The surface the binder covers, on a transcriptional regulator from the Bacteroidota/Chlorobiota group, is a patch of helices and strands where leucine, alanine, valine, proline and phenylalanine lie among positively charged arginine and lysine.

Target sequence: MITRRDVFQAIADPTRREIIHLLSRRSHNLSGVVDQFRVSRPAIAKHLRILAECGLVEVREEGREKFFHARLEGLREVADWTEQYKAFWTRKLDALGEYLEQSASRSKKSKTVRSKTKKKKT

Starting design, an 88-residue minibinder: SALEEFKKAIKAAKKEIKEIKPEKMSAFDKAMMAEMLEAIEEEDSPEAIKEELSEFQEYAAEVMGDDKEMKKIVKKLEKAYKKLLKSQ

In silico complex, binder last:
């Protein structure tokens, strides 16, 4: 059974994410990629192969050398997946800001029967 | 010289890899292996050649496993390297 490489599996490895970043800034030959990492040349070659299998990297012949290029279009699925969680982080930061204001005011000043009428009107 | 003969063996290996059928080795893997062989070809030091040849062999095993055609290519390179080492 042969399956296409899952892009999420390809980017799960931190080194592969760093390789994508490196290549997104400019193309490199194999030695140029290897020089940036503390892993062996065969390990880098394997990482590049994994990235190529899911379409995130391609190799081009430029003269007598071969250069690896990032193909960031392959990250669209990842971008779409993460977008659904953007609202969560926005709410979290808003809540932190409100908490910090409440803490600074020393909300100890009386029993706060609350209610609630106060917060919701648009 | 023995170094010149080793570099001829590298050139022959690059040619043999190009001739491997596409169903056995993808264009990407052919490009990767050619790049590794070109790096070896640019080395004059037997110590650097040994390290880079070992790296090539590791990748070849990852890509092709125990394929007989690839094993022959690797063996030819090993023999050429041993002759280079004896000439030092």
């Amino acid at each position: 059974m042969i399956t296409r490489r899952d892009v999420f599996q390809a980017i799960a490895d931190p080194t592969r994410r760093e390789i994508i970043h490196l290549l997104s800034r400019r193309s490199h030959n194999l030695s140029g990629v290897v020089d940036q990492f503390r892993v062996s040349r065969p390990a880098i070659a394997k990482h590049l192969r994994i990235l190529a299998e899911c379409g995130l990297v391609e190799v081009r012949e430029e003269g007598r050398e071969k250069f690896f290029h990032a193909r960031l279009e392959g990250l669209r699925e990842v971008a779409d997946w993460t977008e659904q969680y953007k609202a969560f982080w926005t709410r979290k930061l808003d809540a932190l800001g409100e908490y910090l204001e409440q803490s600074a005011s020393r909300s100890k000043k009386s029993k706060t029967v609350r209610s609630k009428t106060k917060k919701k009107k648009t | 010289s023995a170094l010149e003969e080793f570099k001829k063996a590298i050139k022959a290996a690059k040619k043999e890899i190009k001739e491997i059928k596409p169903e056995k080795m993808s264009a990407f893997d052919k490009a990767m292996m050619a790049e590794m062989l070109e790096a070896i070809e640019e080395e004059d030091s037997p110590e650097a050649i040994k390290e880079e040849l070992s790296e090539f062999q590791e990748y070849a095993a990852e890509v092709m496993g125990d394929d007989k055609e690839m094993k022959k290519i690797v063996k030819k390179l090993e023999k050429a390297y041993k002759k280079l080492l004896k000439s030092q």

The binder meets this patch with its second and third helices. Every structure and every effect on binding described here comes from a structure prediction model, so each is a presumably sensible guess and not a measurement. Each trial makes one replacement in the working design, the best so far, and is compared with it.

What happens with M to F at position 32, in the binder's second helix? Predicted affinity is lower. The methionine nestles against the target's L30, A45, L48 and F68, whereas the phenylalanine variant cannot be placed reliably on the target. A rigid ring may fit poorly where a flexible chain can bend.

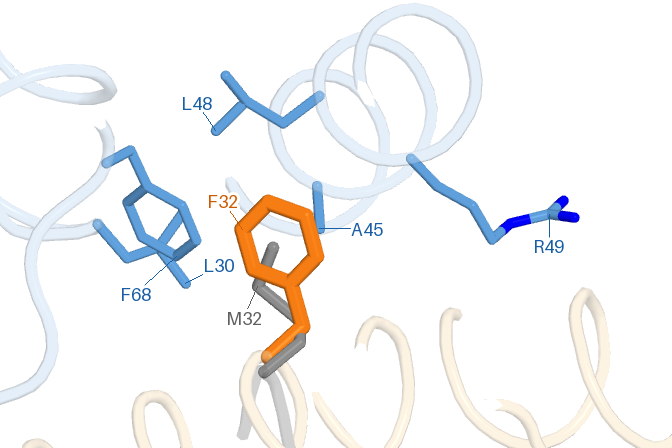
M to F at position 32, with the old side chain gray, the new one orange, and target residues L30, A45, L48, R49 and F68 blue. Here and below, any dashes link polar atoms that lie close in one sampled model; the text counts only contacts that most of the models share.

How does F to L at position 28, a turn earlier, fare? Computed binding goes down. The binder's F28 lies across the target's L48, R49, A52, V59 and F68. With leucine there is no trustworthy bound arrangement, perhaps because the smaller side chain cannot span that stretch of helix and strand.

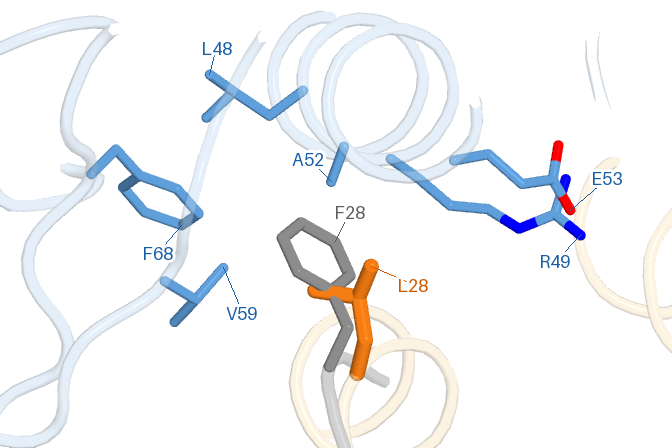
F to L at position 28, with target residues L48, R49, A52, V59 and F68.

What about D to E at position 29, next door? The modelled interaction gets weaker. The aspartate rests against the target's R49 and forms a salt bridge with it, while the variant's placement is uncertain. Both side chains are negative, so the likely trouble is glutamate's extra carbon, which would shift the charge.

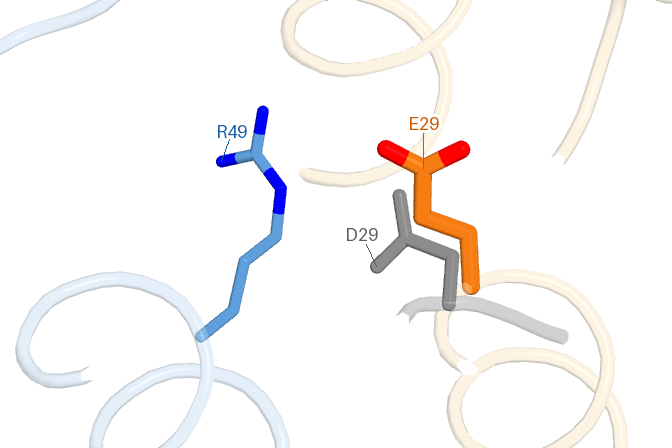
D to E at position 29, beside the target's R49.

What does E to R at position 35, further along the second helix, do? It is predicted to diminish binding. The glutamate touches the target's L30, and the arginine variant has no dependable fit. With the target's R41 and K66 nearby, repulsion between positive charges is a plausible cause.

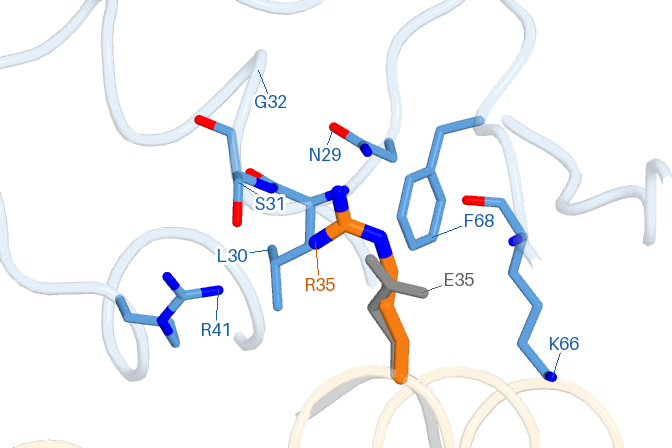
E to R at position 35, laid onto the earlier design's pose, with target residues L30, R41, K66 and F68.

In the third helix, what follows from E to D at position 58? Predicted affinity is lower, and the starting sequence remains the working design. Glutamate reaches the target's P42, but with aspartate the binder's position is in doubt. The charge is unchanged, which suggests that the shorter reach is the cost.

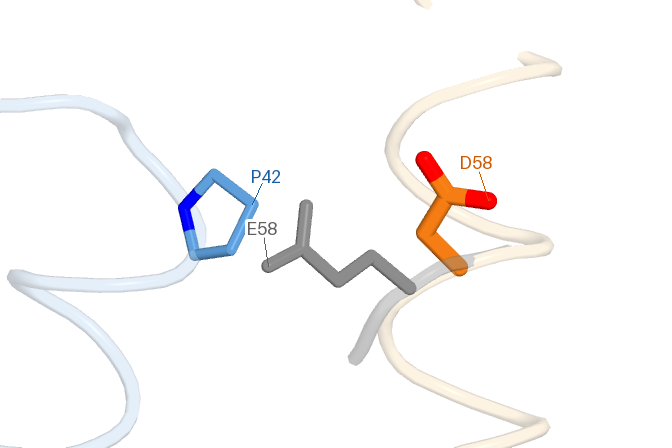
E to D at position 58, beside the target's P42.

And E to K at position 51, in the same helix? Computed binding goes up, and K51 joins the working design. Neither the glutamate nor the lysine keeps a steady contact with the target, so the contacts do not explain the gain.

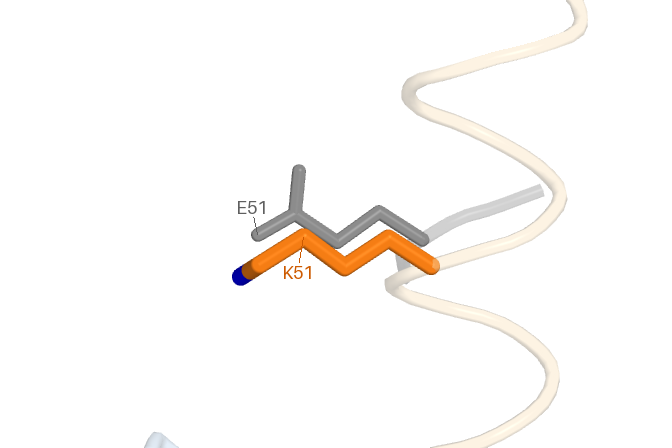
E to K at position 51, with no target residue close enough to draw.

How does the complex respond to M to L at position 32? The modelled interaction gets weaker. Leucine meets the same target residues as methionine, L30, A45, L48 and F68, and the binder's M36 even gains a contact with the target's P42. Those contacts offer no explanation, though together with the phenylalanine result the loss suggests that this spot prefers an unbranched, flexible chain.

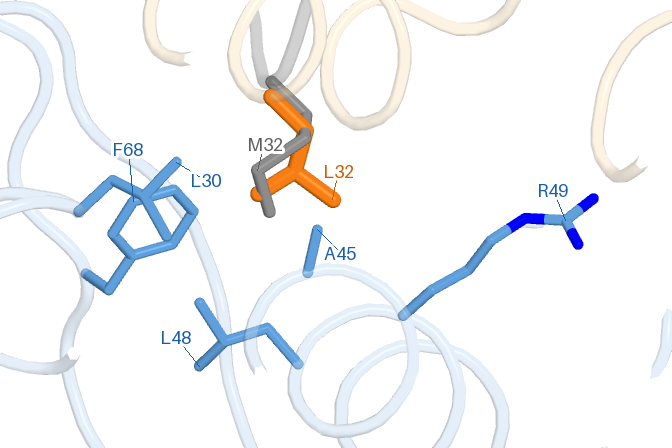
M to L at position 32, with target residues L30, A45, L48, R49 and F68.

What comes of E to R at position 55, in the third helix? It is predicted to destabilize the complex severely. The glutamate sits against the target's P42, and no convincing complex emerges with arginine. A long, positive side chain so close to the target's R41 is probably repelled.

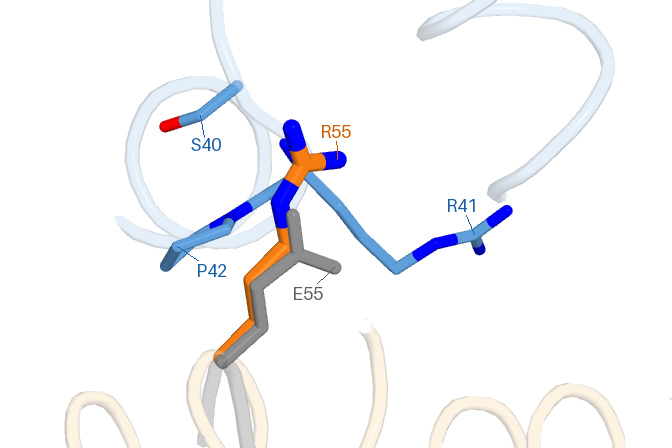
E to R at position 55, laid onto the earlier design's pose, with target residues S40, R41 and P42.

What does M to F at position 64, further along that helix, bring? Predicted affinity is much higher, and F64 is carried forward. Neither side chain stays in touch with the target, yet the interface shifts. The binder's E35 gains a hydrogen bond to the backbone of the target's L30, its M36 meets P42, and its E52 forms a salt bridge with R41. Meanwhile the binder's D29 and Y59 lose their packing against the target's R49, although the D29 salt bridge survives. The ring may act indirectly, by changing how the binder's helices sit together.

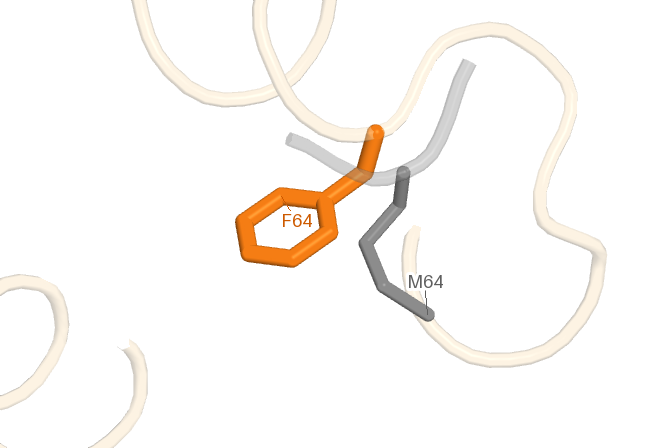
M to F at position 64, with no target residue near enough to show.

Back in the second helix, how does F to W at position 28 do? Computed binding goes down sharply. Phenylalanine covers the target's L48, R49, A52, V59 and F68, while the tryptophan variant finds no clear seat. Since the smaller leucine also loses, this site appears to select for size and shape as well as a nonpolar surface.

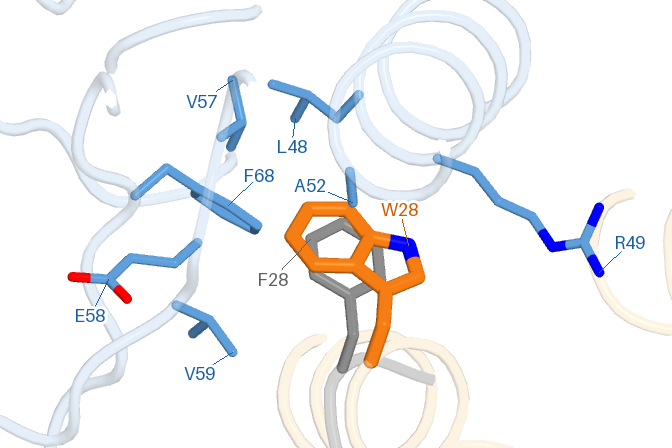
F to W at position 28, with target residues L48, R49, A52, V59 and F68.

What does D to E at position 29 do with K51 and F64 in place? The modelled interaction gets much weaker. Aspartate here makes just the salt bridge to the target's R49, and glutamate again leaves the complex uncertain. A loss in both backgrounds supports the idea that this charge pair depends on the shorter side chain.

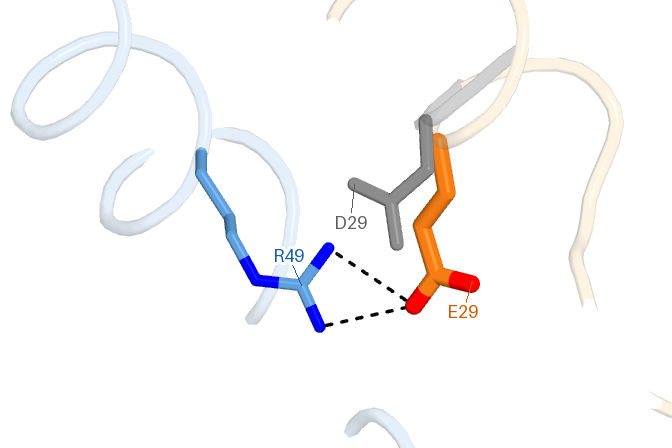
D to E at position 29, shown with the target's R49.

What about E to K at position 55? Predicted affinity is far lower. In this working design the glutamate both touches the target's P42 and forms a salt bridge with R41, and the lysine variant cannot be positioned with any confidence. As with arginine, a positive charge facing R41 is the likely problem.

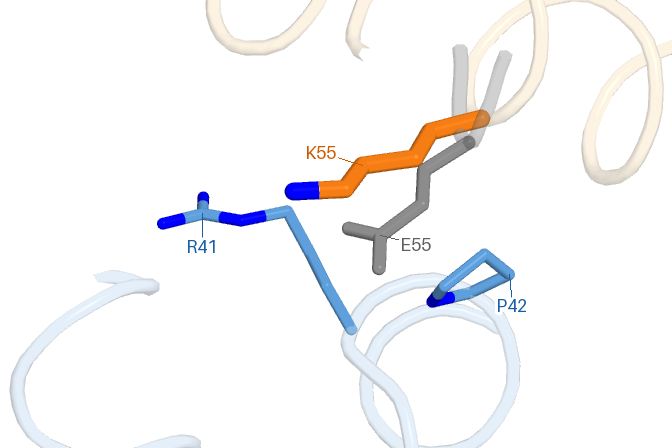
E to K at position 55, with target residues R41 and P42.

How does E to Q at position 58 turn out? Computed binding is about the same, so E58 stays. Glutamine lies against the target's P42 just as glutamate does. It keeps the length and drops the charge, the reverse of the earlier aspartate, so reach seems to matter more than charge here.

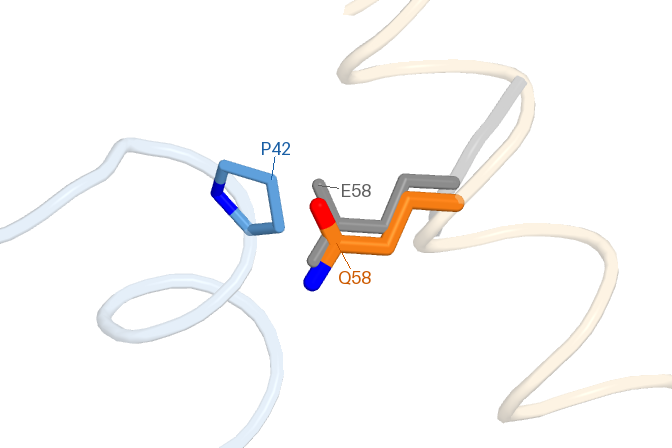
E to Q at position 58, beside the target's P42.

What is the effect of V to I at position 63, in the third helix? Predicted affinity hardly moves, and the valine is retained. Both branched, nonpolar side chains lean on the target's R49, and isoleucine's extra carbon finds no new partner.

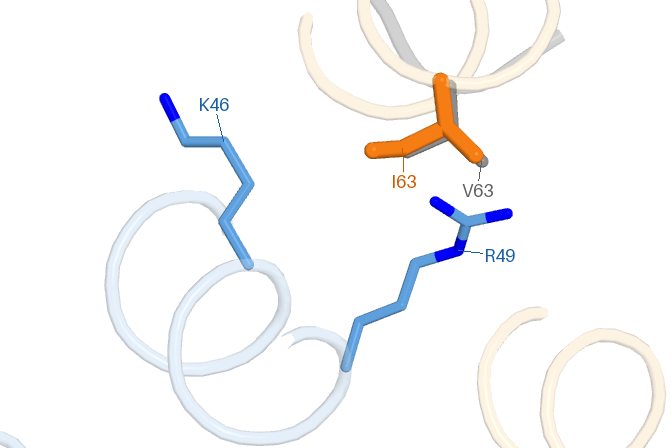
V to I at position 63, with target residues K46 and R49.

And M to F at position 36, in the second helix? It is predicted to boost binding, and F36 enters the working design. Methionine touches the target's R41 and P42, and phenylalanine keeps both while also reaching A45. Elsewhere the binder's D29 regains its packing on the target's R49 and its E38 forms a salt bridge with K66, while its E35 loses the hydrogen bond to L30 and its Y59 loses a contact with P42. The broad ring plausibly covers this part of the target helix more fully, though the other shifts may contribute. The same replacement loses at position 32, only a turn away, which shows how local these preferences are.

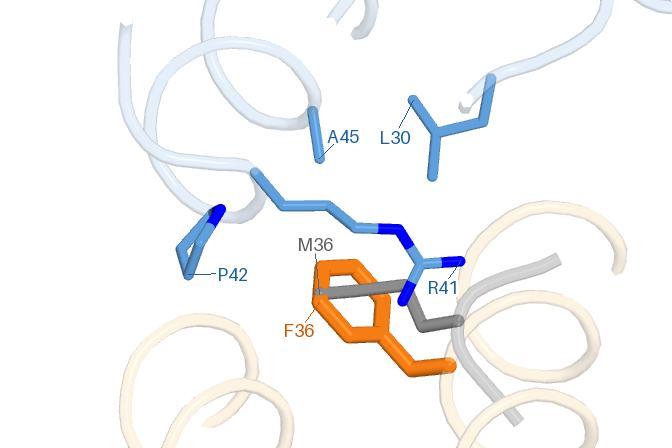
M to F at position 36, with target residues L30, R41, P42 and A45.

What happens a turn further on, with A to L at position 39? The modelled interaction is about as strong as before, and the alanine stays. Alanine only grazes the target's R41, whereas leucine settles against it. The binder's Y59 gains a contact with the target's P42 as F36 loses its own, so the changes may cancel.

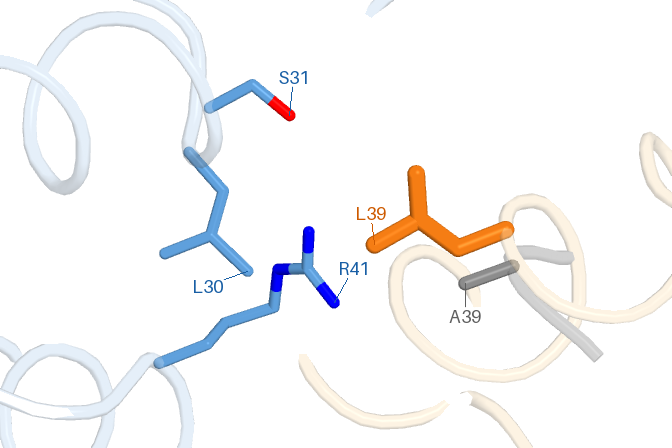
A to L at position 39, with target residues L30, S31 and R41.

How does E to M at position 35 fare? Computed binding holds roughly level, and the replacement is not kept. Glutamate now rests on the target's K66, and methionine touches both K66 and F68, while the binder's D29 loses its packing on R49. The negative charge looks dispensable here, which suggests that the earlier arginine loses through what it adds.

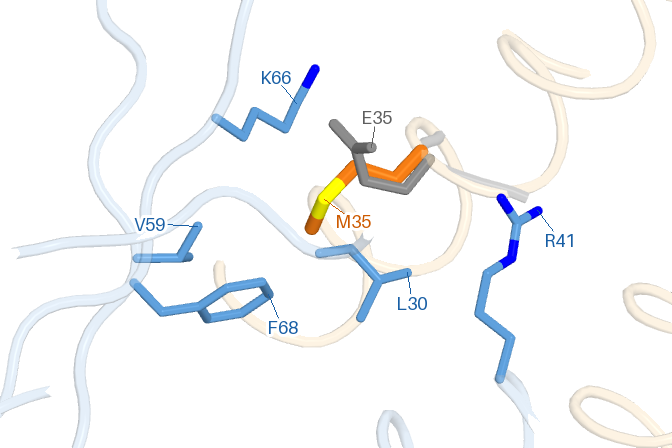
E to M at position 35, with target residues L30, R41, V59, K66 and F68.

What follows from E to G at position 55? Predicted affinity is essentially unchanged, so E55 remains. In this working design the glutamate's only steady partner is the target's P42, which glycine scarcely brushes. The binder's E35 regains its hydrogen bond to the backbone of the target's L30, its F36 reaches L30 and its A39 meets R41, while the packing of D29 on R49 and the salt bridge from E38 to K66 are lost. Since the side chain can go without evident cost, at least in this background, arginine and lysine probably do their harm by bringing in positive charge.

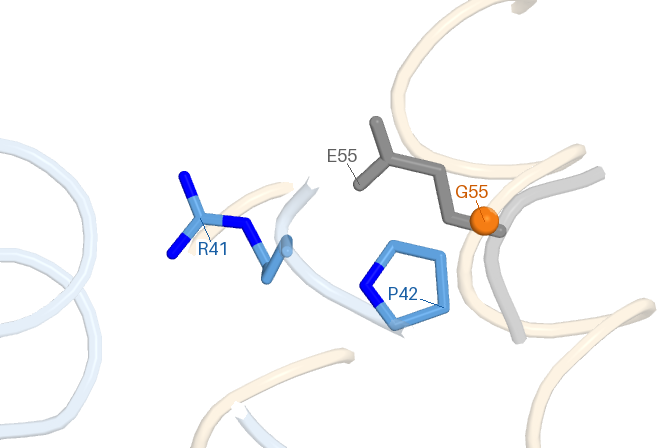
E to G at position 55, with target residues R41 and P42.

The best design overall combines E to K at position 51, M to F at position 64 and M to F at position 36. Its predicted affinity is far higher than that of the starting design, and its interface is modelled with confidence.

Final sequence: SALEEFKKAIKAAKKEIKEIKPEKMSAFDKAMMAEFLEAIEEEDSPEAIKKELSEFQEYAAEVFGDDKEMKKIVKKLEKAYKKLLKSQ

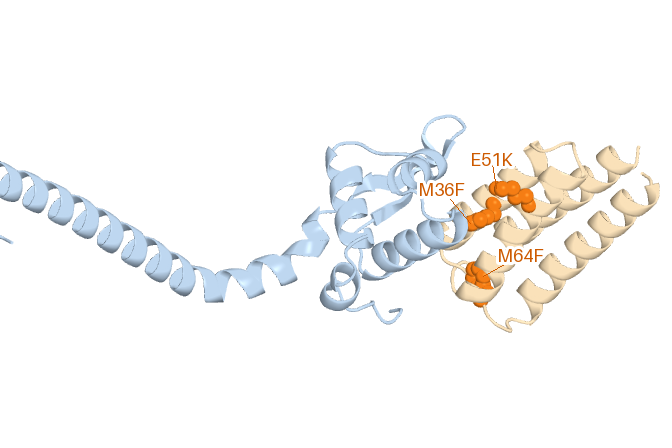
The whole final complex, with the target pale blue, the binder pale orange and the side chains that differ from the start as orange spheres.

So what does this target want from a binder? The predictions favor a nonpolar center on the second helix: phenylalanine at position 28 over the target's L48, A52, V59 and F68, flexible methionine at 32 against L30, A45, L48 and F68, and phenylalanine at 36 on R41, P42 and A45. Around it, acidic side chains meet the target's positive ones. Aspartate is preferred at 29 for R49, and the binder's E38, E52 and E62 pair with the target's K66, R41 and K46 respectively, though no trial tests those pairs directly. On the third helix the predictions favor a side chain at 58 long enough to reach P42, along with lysine at 51 and phenylalanine at 64, neither of which steadily touches the target. They argue against leucine or tryptophan at 28, leucine or phenylalanine at 32, a longer acid at 29, a shorter one at 58, and positive charge at 35 or, especially, 55.